Q: The target is a lysozyme inhibitor LprI N-terminal domain-containing protein from Bacteria candidate phyla: MGWWALPLVLVGFWGITQLDLDCAHKSRSRAQLDRILLAEIETAEDFAQAALGEALGGCLKGADPERCRTETRQRFGTAWTKQKAQIEEKYRRILEEFEVRCRASLT

The starting binder is a nanobody, numbered sequentially: QVQLQESGGGLVQAGDSLRLSCTTSGSSFSRYDFGWFRQAPGEEREFGASIDSFGITNYADSVKGRFTISRDNAKNTVYLQMNSLKAEDTAVYYCAATRMSSLDRESSYQYWGQGTQVTVSS

Computed backbone of the complex, before any changes:
């Protein structure tokens, strides 16, 4: 029920096997990872933009709404840069594990 | 897919200002991050400025304070306002787009314009 609301859970090795990553077709496997990475980024971006919009609305209550908006955009933008990098690092590790596995299968 | 087209380049005198535009075709402009890069004759292409989907900007030290990157999502256009131009700003200027991080690195960008020449006479 509630815990099924997070359907794009990629947990290390399990994510690789669920993606049908195939050493014989490395470019197709990379394209699959790229699609999933982009989908996760788009989902996270939508939540972050909604949270920014709500926070910017709160600036109307302050003494200096323009400064509030500027500082709020900077704070949320910095957090987004970090979150996006974390998502990318997760998928970089999945790709690296796939490539290591493919090299091992050649030996 | 996204296609990028730069415009607004030309010949100017040192101290002048110039505004470059980068217009995109296709959907999803608002999801892309953009960068402006430049390449002087005989040199490698170098980072100038970037703007992400949240509007956060970054600049190379050589242009900081003189150049301003901006985006207009309603017009699918990225701008580079170049003030106080110097002879060393002479280069071909490229607009680039990506969905990935590390916006100061050429290798992060998936889509590139053909470039527009900016020449600053001393």
């Amino acid at each position: 029920m509630g815990w099924w609301a997070l359907p794009l859970v990629l947990v290390g090795f399990w994510g690789i096997t669920q993606l049908d990553l195939d050493c014989a077709h490395k470019s197709r496997s990379r394209a699959q990872l790229d699609r999933i990475l982009l989908a996760e980024i788009e989902t996270a971006e939508d939540f972050a933009q909604a949270a920014l919009g709500e926070a910017l609305g709160g600036c109307l209550k302050g003494a200096d709404p323009e400064r509030c908006r500027t500082e709020t955009r900077q704070r949320f933008g910095t957090a987004w840069t970090k979150q996006k990098a974390q998502i990318e690092e997760k998928y970089r590790r999945i790709l690296e594990e796939f490539e290591v596995r493919c090299r091992a299968s050649l030996t | 897919q996204v296609q990028l087209q730069e415009s607004g380049g030309g010949l100017v005198q040192a101290g002048d200002s110039l505004r470059l535009s980068c217009t995109t075709s296709g959907s999803s402009f608002s999801r892309y991050d953009f960068g402006w890069f430049r390449q002087a004759p005989g040199e490698e292409r170098e980072f100038g400025a970037s703007i992400d989907s949240f509007g956060i900007t970054n600049y190379a030290d050589s242009v900081k304070g003189r150049f301003t990157i901006s985006r207009d999502n309603a017009k699918n256009t990225v701008y580079l306002q170049m003030n106080s131009l110097k002879a060393e700003d002479t280069a071909v200027y490229y607009c680039a787009a990506t969905r990935m991080s590390s916006l100061d690195r050429e290798s992060s960008y998936q889509y590139w314009g053909q470039g527009t020449q900016v020449t600053v006479s001393s």

Where do they meet?

A: On a helical surface rich in acidic residues. Binder R31 forms salt bridges with target E45 and D46, R99 with E42, and D33 with K84. Binder S53 and S101 hydrogen-bond to E45 and E88, while F54, I56 and M100 supply nonpolar packing. All structures and outcomes here are computed predictions, with no binding measured. Mutations are in the binder, and each mutant is compared with the template, the best design so far.

Q: Should R31N+R99E+S101A be considered a gain-of-binding mutant?

A: No, it is predicted to lose much binding and has no reliable pose. It removes both arginines paired with target E42, E45 and D46, plus the hydroxyl facing E88. Glutamate at 99 may also repel E42.

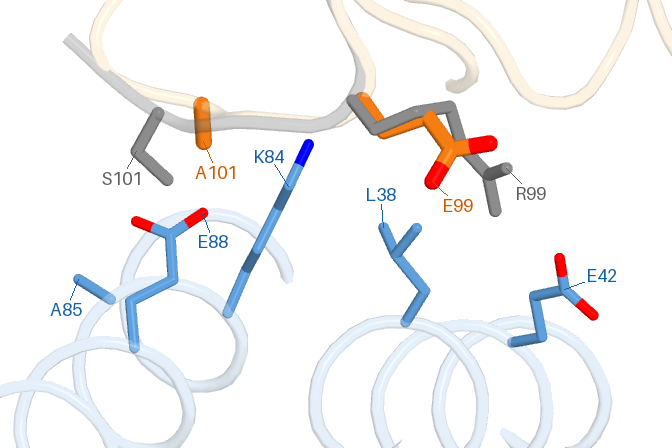
R99E+S101A overlaid on the template's pose near target E42, K84 and E88, with old side chains gray, new ones orange and target residues blue. Dashes in these pictures mark polar contacts in a single prediction; the text counts only contacts that most of the models share.

Q: Where does S28T+S101F+S102N land relative to the template?

A: Far below it in the prediction, with its placement uncertain. Binder S28 and S102 have no stable contacts, so suspicion falls on the bulky phenylalanine, which cannot replace serine's side-chain hydrogen bond to target E88.

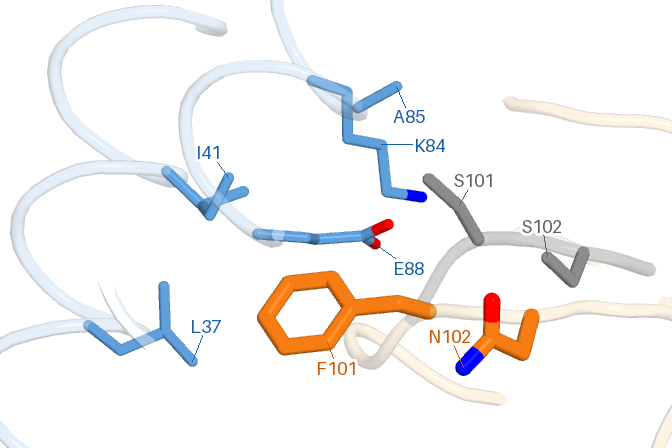
S101F+S102N near target L37, K84 and E88.

Q: Could D52N+M100L+R105S give the binder a tighter hold?

A: Yes, a tighter predicted hold, making this the template. Binder D52 only grazes target W80 and T81, whereas N52 hydrogen-bonds to T81. L100 keeps methionine's packing against L37 and trades E88 contact for a backbone hydrogen bond with K84. Position 105 stays off the target, and binder R99 loses touch with L38. No single mutation can take the credit.

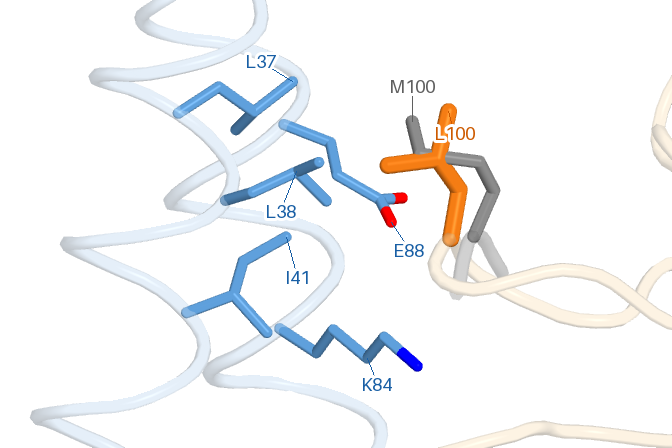
M100L near target L37, K84 and E88.

Q: Would N52L+R99K+L100V be preferred over the template?

A: No, the template is predicted to bind far better, and the mutant finds no dependable pose. Leucine cannot make asparagine's hydrogen bond to target T81. Lysine keeps the charge, but it and valine may fall short of E42 and L37.

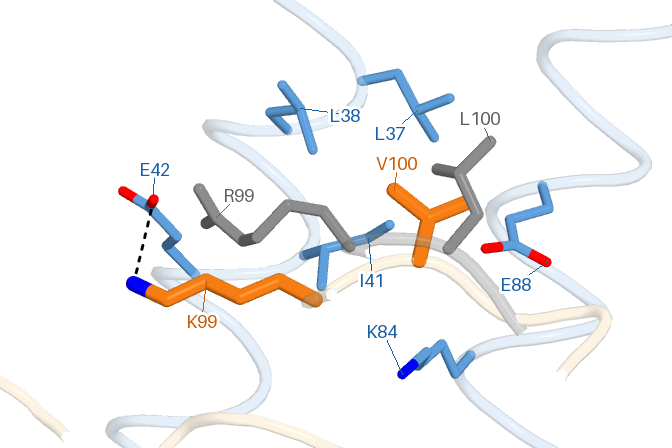
R99K+L100V near target L37, E42 and K84.

Q: Does D104S enhance binding?

A: No, predicted binding is essentially unaltered, and the template stays. Neither side chain at this CDR3 position makes lasting target contact.

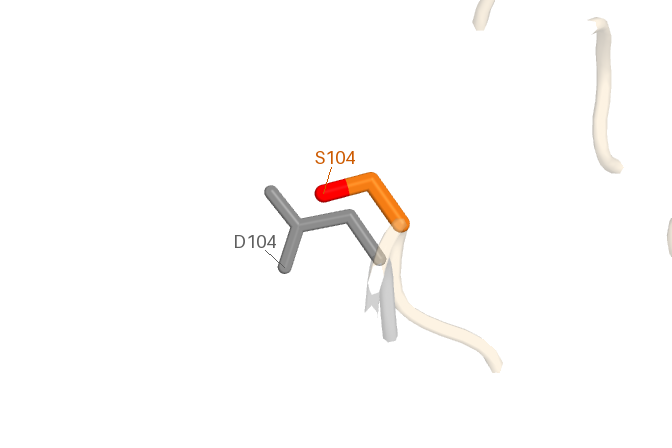
D104S, with no target residue close enough to draw.

Q: Does F54L+R99E+L100K count as a gain of binding?

A: No, it is a large predicted loss, without a credible pose. Binder F54 lies against target A48, Q49, L52, G77 and W80, a patch leucine may fill less well. The other mutations put an acid by E42 and a charge by nonpolar L37.

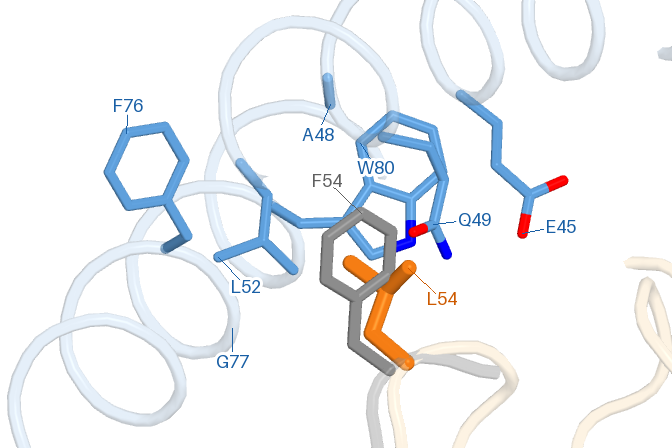
F54L overlaid on the template's pose near target Q49, L52 and W80.

Q: Where does D33N+N52L+L100F stand against the template?

A: It is predicted far below, and its pose is unresolved. The side chains lose the ability to form the salt bridge with target K84 and the hydrogen bond to T81, so the new ring at 100 cannot be judged separately.

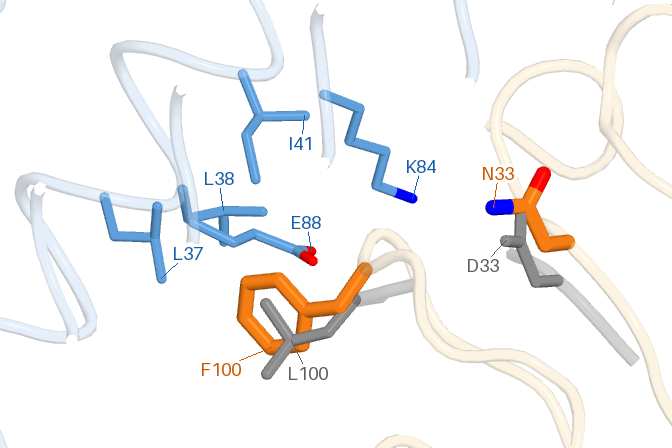
D33N+L100F near target L37, I41 and K84.

Q: Could Q110D tighten the hold?

A: Yes, the modelled hold is tighter, and this becomes the template. The contacts do not explain it: neither residue at 110 steadily touches the target, and binder L100 even loses its packing against target L37.

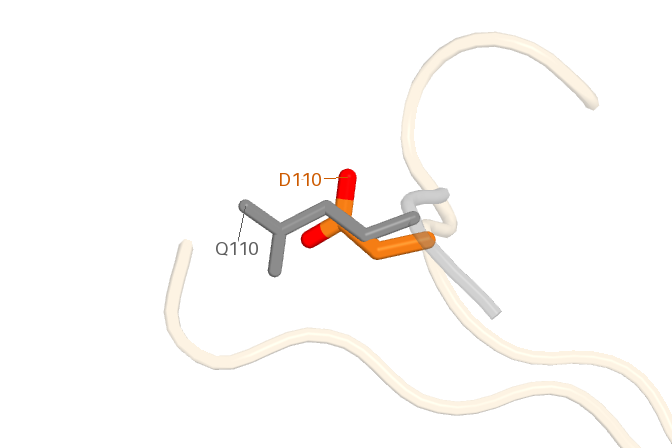
Q110D, with no target residue close enough to draw.

Q: Would D104S be preferred over this template?

A: No, neither is predicted to bind better, so the template stands. Position 104 remains off the interface. Binder R99 and L100 regain contact with target L38 and L37 while F54 loses contact with F76, to no net effect.

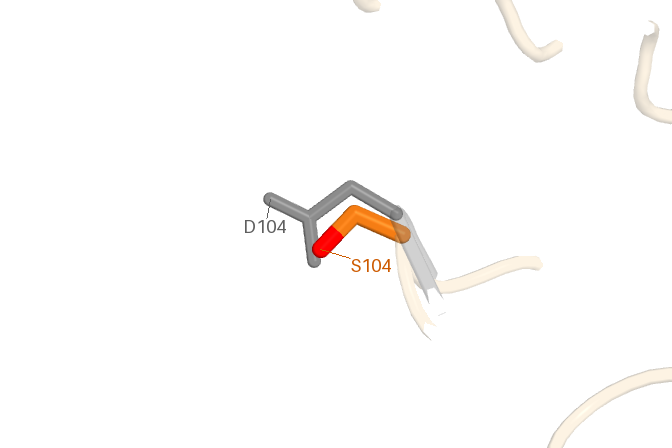
D104S, with no target residue in range.

Q: Does S53T+L100Y+D104S enhance binding?

A: Yes, it enhances predicted binding and becomes the template. Binder T53 keeps serine's hydrogen bond to target E45 and adds packing there. Y100 retains the backbone bond with K84, exchanges E88 contact for L37 and L38, and hydrogen-bonds to D34. A ring tipped with a hydroxyl suits leucines bordered by an acid. D104S still makes no contact and is neutral alone, so the gain probably comes from T53, Y100 or both.

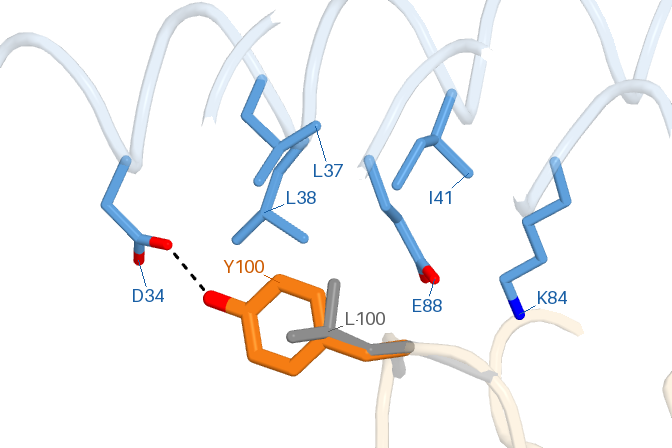
L100Y near target D34, L37 and L38.

Q: Is D33R+F54I+R99Y a gain-of-binding mutant?

A: No, it loses heavily in the prediction and cannot be placed reliably. Arginine brings like charge toward target K84, tyrosine cannot form the E42 salt bridge, and isoleucine removes the ring lying against W80. Any of these could contribute.

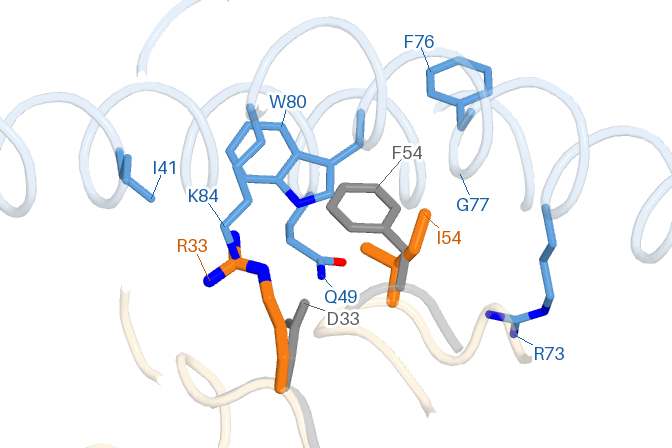
D33R+F54I overlaid on the template's pose near target F76, W80 and K84.

Q: Where does S101D land?

A: Below the template in predicted binding. The backbone bond with target E88 survives, but serine's side-chain bond gives way to an acid pressed against another acid. A new salt bridge with target R92 apparently does not compensate.

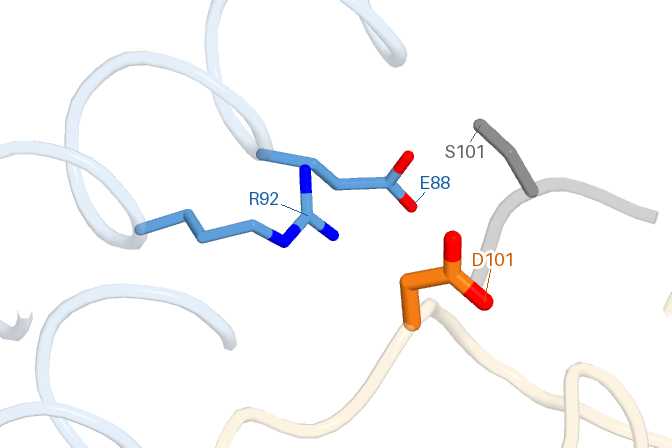
S101D near target E88 and R92, with the template overlaid on the new pose.

Q: Could S101W give a tighter hold?

A: No, the expected hold is much looser. Tryptophan keeps the backbone bond with target E88 and rests against R92, but loses the side-chain bond. Binder Y100 also loses its hydrogen bonds with D34 and K84, suggesting that the bulk disturbs the loop.

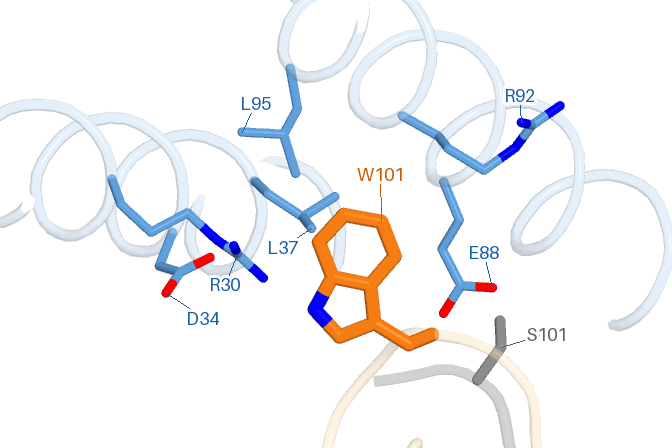
S101W near target D34, E88 and R92, with the template overlaid on the new pose.

Q: Would R31N+I56D+R99Q be preferred for engaging the target?

A: No, the template is predicted to bind far better, and no trustworthy pose emerges. Neutral amides replace both arginines facing target E42, E45 and D46, and a charge replaces the isoleucine packed against Q74 and G77.

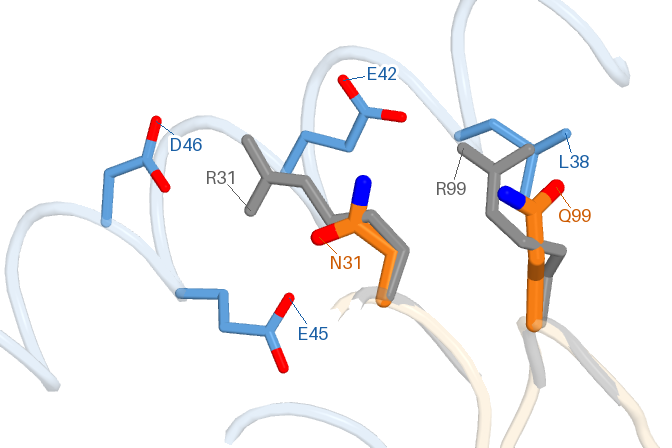
R31N+R99Q overlaid on the template's pose near target E42, E45 and D46.

Q: Does R31Y enhance binding?

A: No, it reduces predicted binding. Tyrosine lies against target E42, E45 and D46 and hydrogen-bonds to D46, but arginine's salt bridges are gone. Covering these acids seems less useful than pairing with their charge.

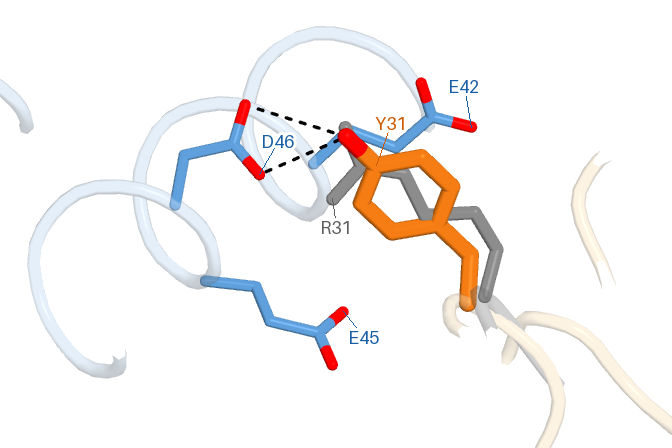
R31Y near target E42, E45 and D46.

Q: Should R31N alone be considered a gain?

A: No, the predicted loss is large. Asparagine only brushes target E45, giving up the salt bridges and the E42 packing. It lacks both charge and reach, which may explain why it fares worse than tyrosine.

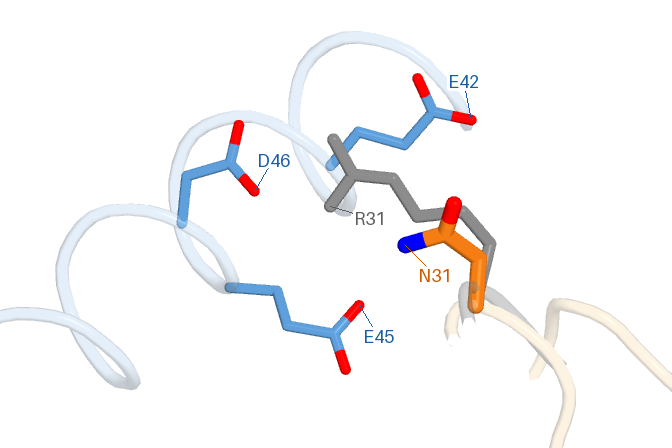
R31N near target E42, E45 and D46.

Q: Where does F54A+Y100L+S101N fall relative to the template?

A: Far below it by prediction, with no settled pose. Alanine strips away most of the side chain packed around target W80, leucine cannot hydrogen-bond to D34, and asparagine alters the partner of E88. Earlier templates tolerate L100, so the other mutations are likelier causes of the uncertain pose.

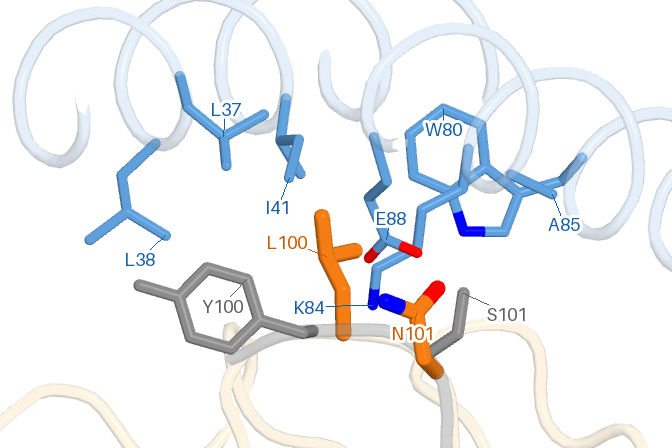
Y100L+S101N overlaid on the template's pose near target L37, K84 and E88.

Q: Could T53S+Y100M+S101A strengthen the hold?

A: No, the computed hold is far looser. Binder S53 keeps the hydrogen bond to target E45 but loses the packing. M100 retains only the backbone bond with K84, losing D34, L37 and L38. A101 merely skims K84 and E88, with its hydrogen bonds gone. The losses cannot be separated.

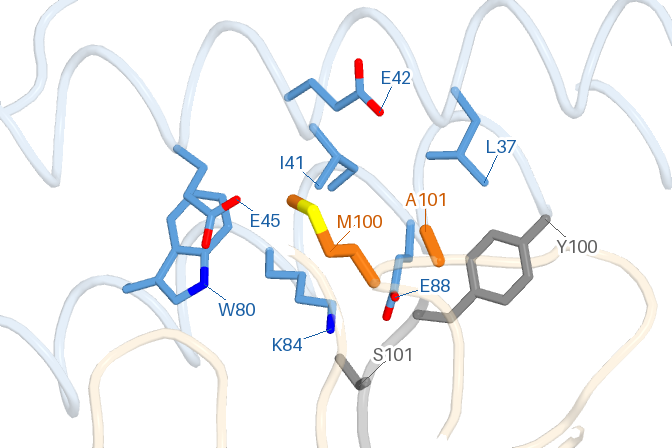
Y100M+S101A near target L37, K84 and E88.

Q: Which design is best overall?

A: The template carrying D52N+S53T+M100Y+D104S+R105S+Q110D. It is predicted to bind far better than the start, with a confidently modelled interface.

Its sequence is: QVQLQESGGGLVQAGDSLRLSCTTSGSSFSRYDFGWFRQAPGEEREFGASINTFGITNYADSVKGRFTISRDNAKNTVYLQMNSLKAEDTAVYYCAATRYSSLSSESSYDYWGQGTQVTVSS

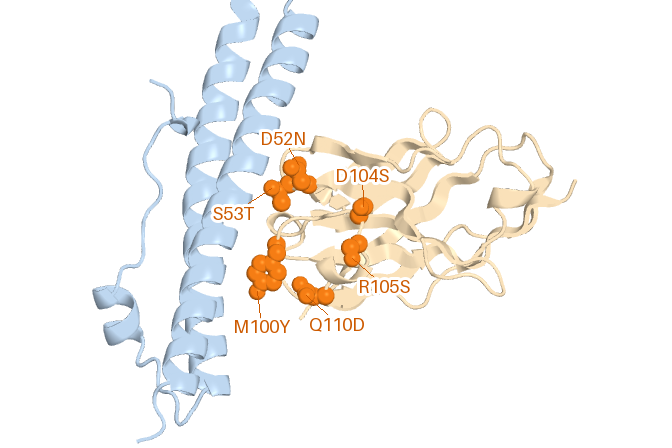
The final complex, with the target pale blue, the binder pale orange and side chains differing from the start as orange spheres.

Q: What does this target want from a binder?

A: The predictions favor complementary charges: binder R31 against target E45 and D46, R99 against E42, and D33 against K84. They also favor small, neutral S101 hydrogen-bonding to E88. Positions 31 and 101 have the firmest support, because single mutations isolate them.

On evidence from combined mutations, they favor aromatic F54 on the patch around target L52, F76 and W80, nonpolar I56 by Q74 and G77, hydrogen-bonding N52 and T53 at T81 and E45, and Y100 spanning L37, L38 and D34. Away from the interface, D110 helps for unexplained reasons, while D104S is neutral.

The predictions argue against removing the charge at 31 or placing an acid or a bulky ring at 101. Less certainly, they disfavor replacing D33, F54 or R99.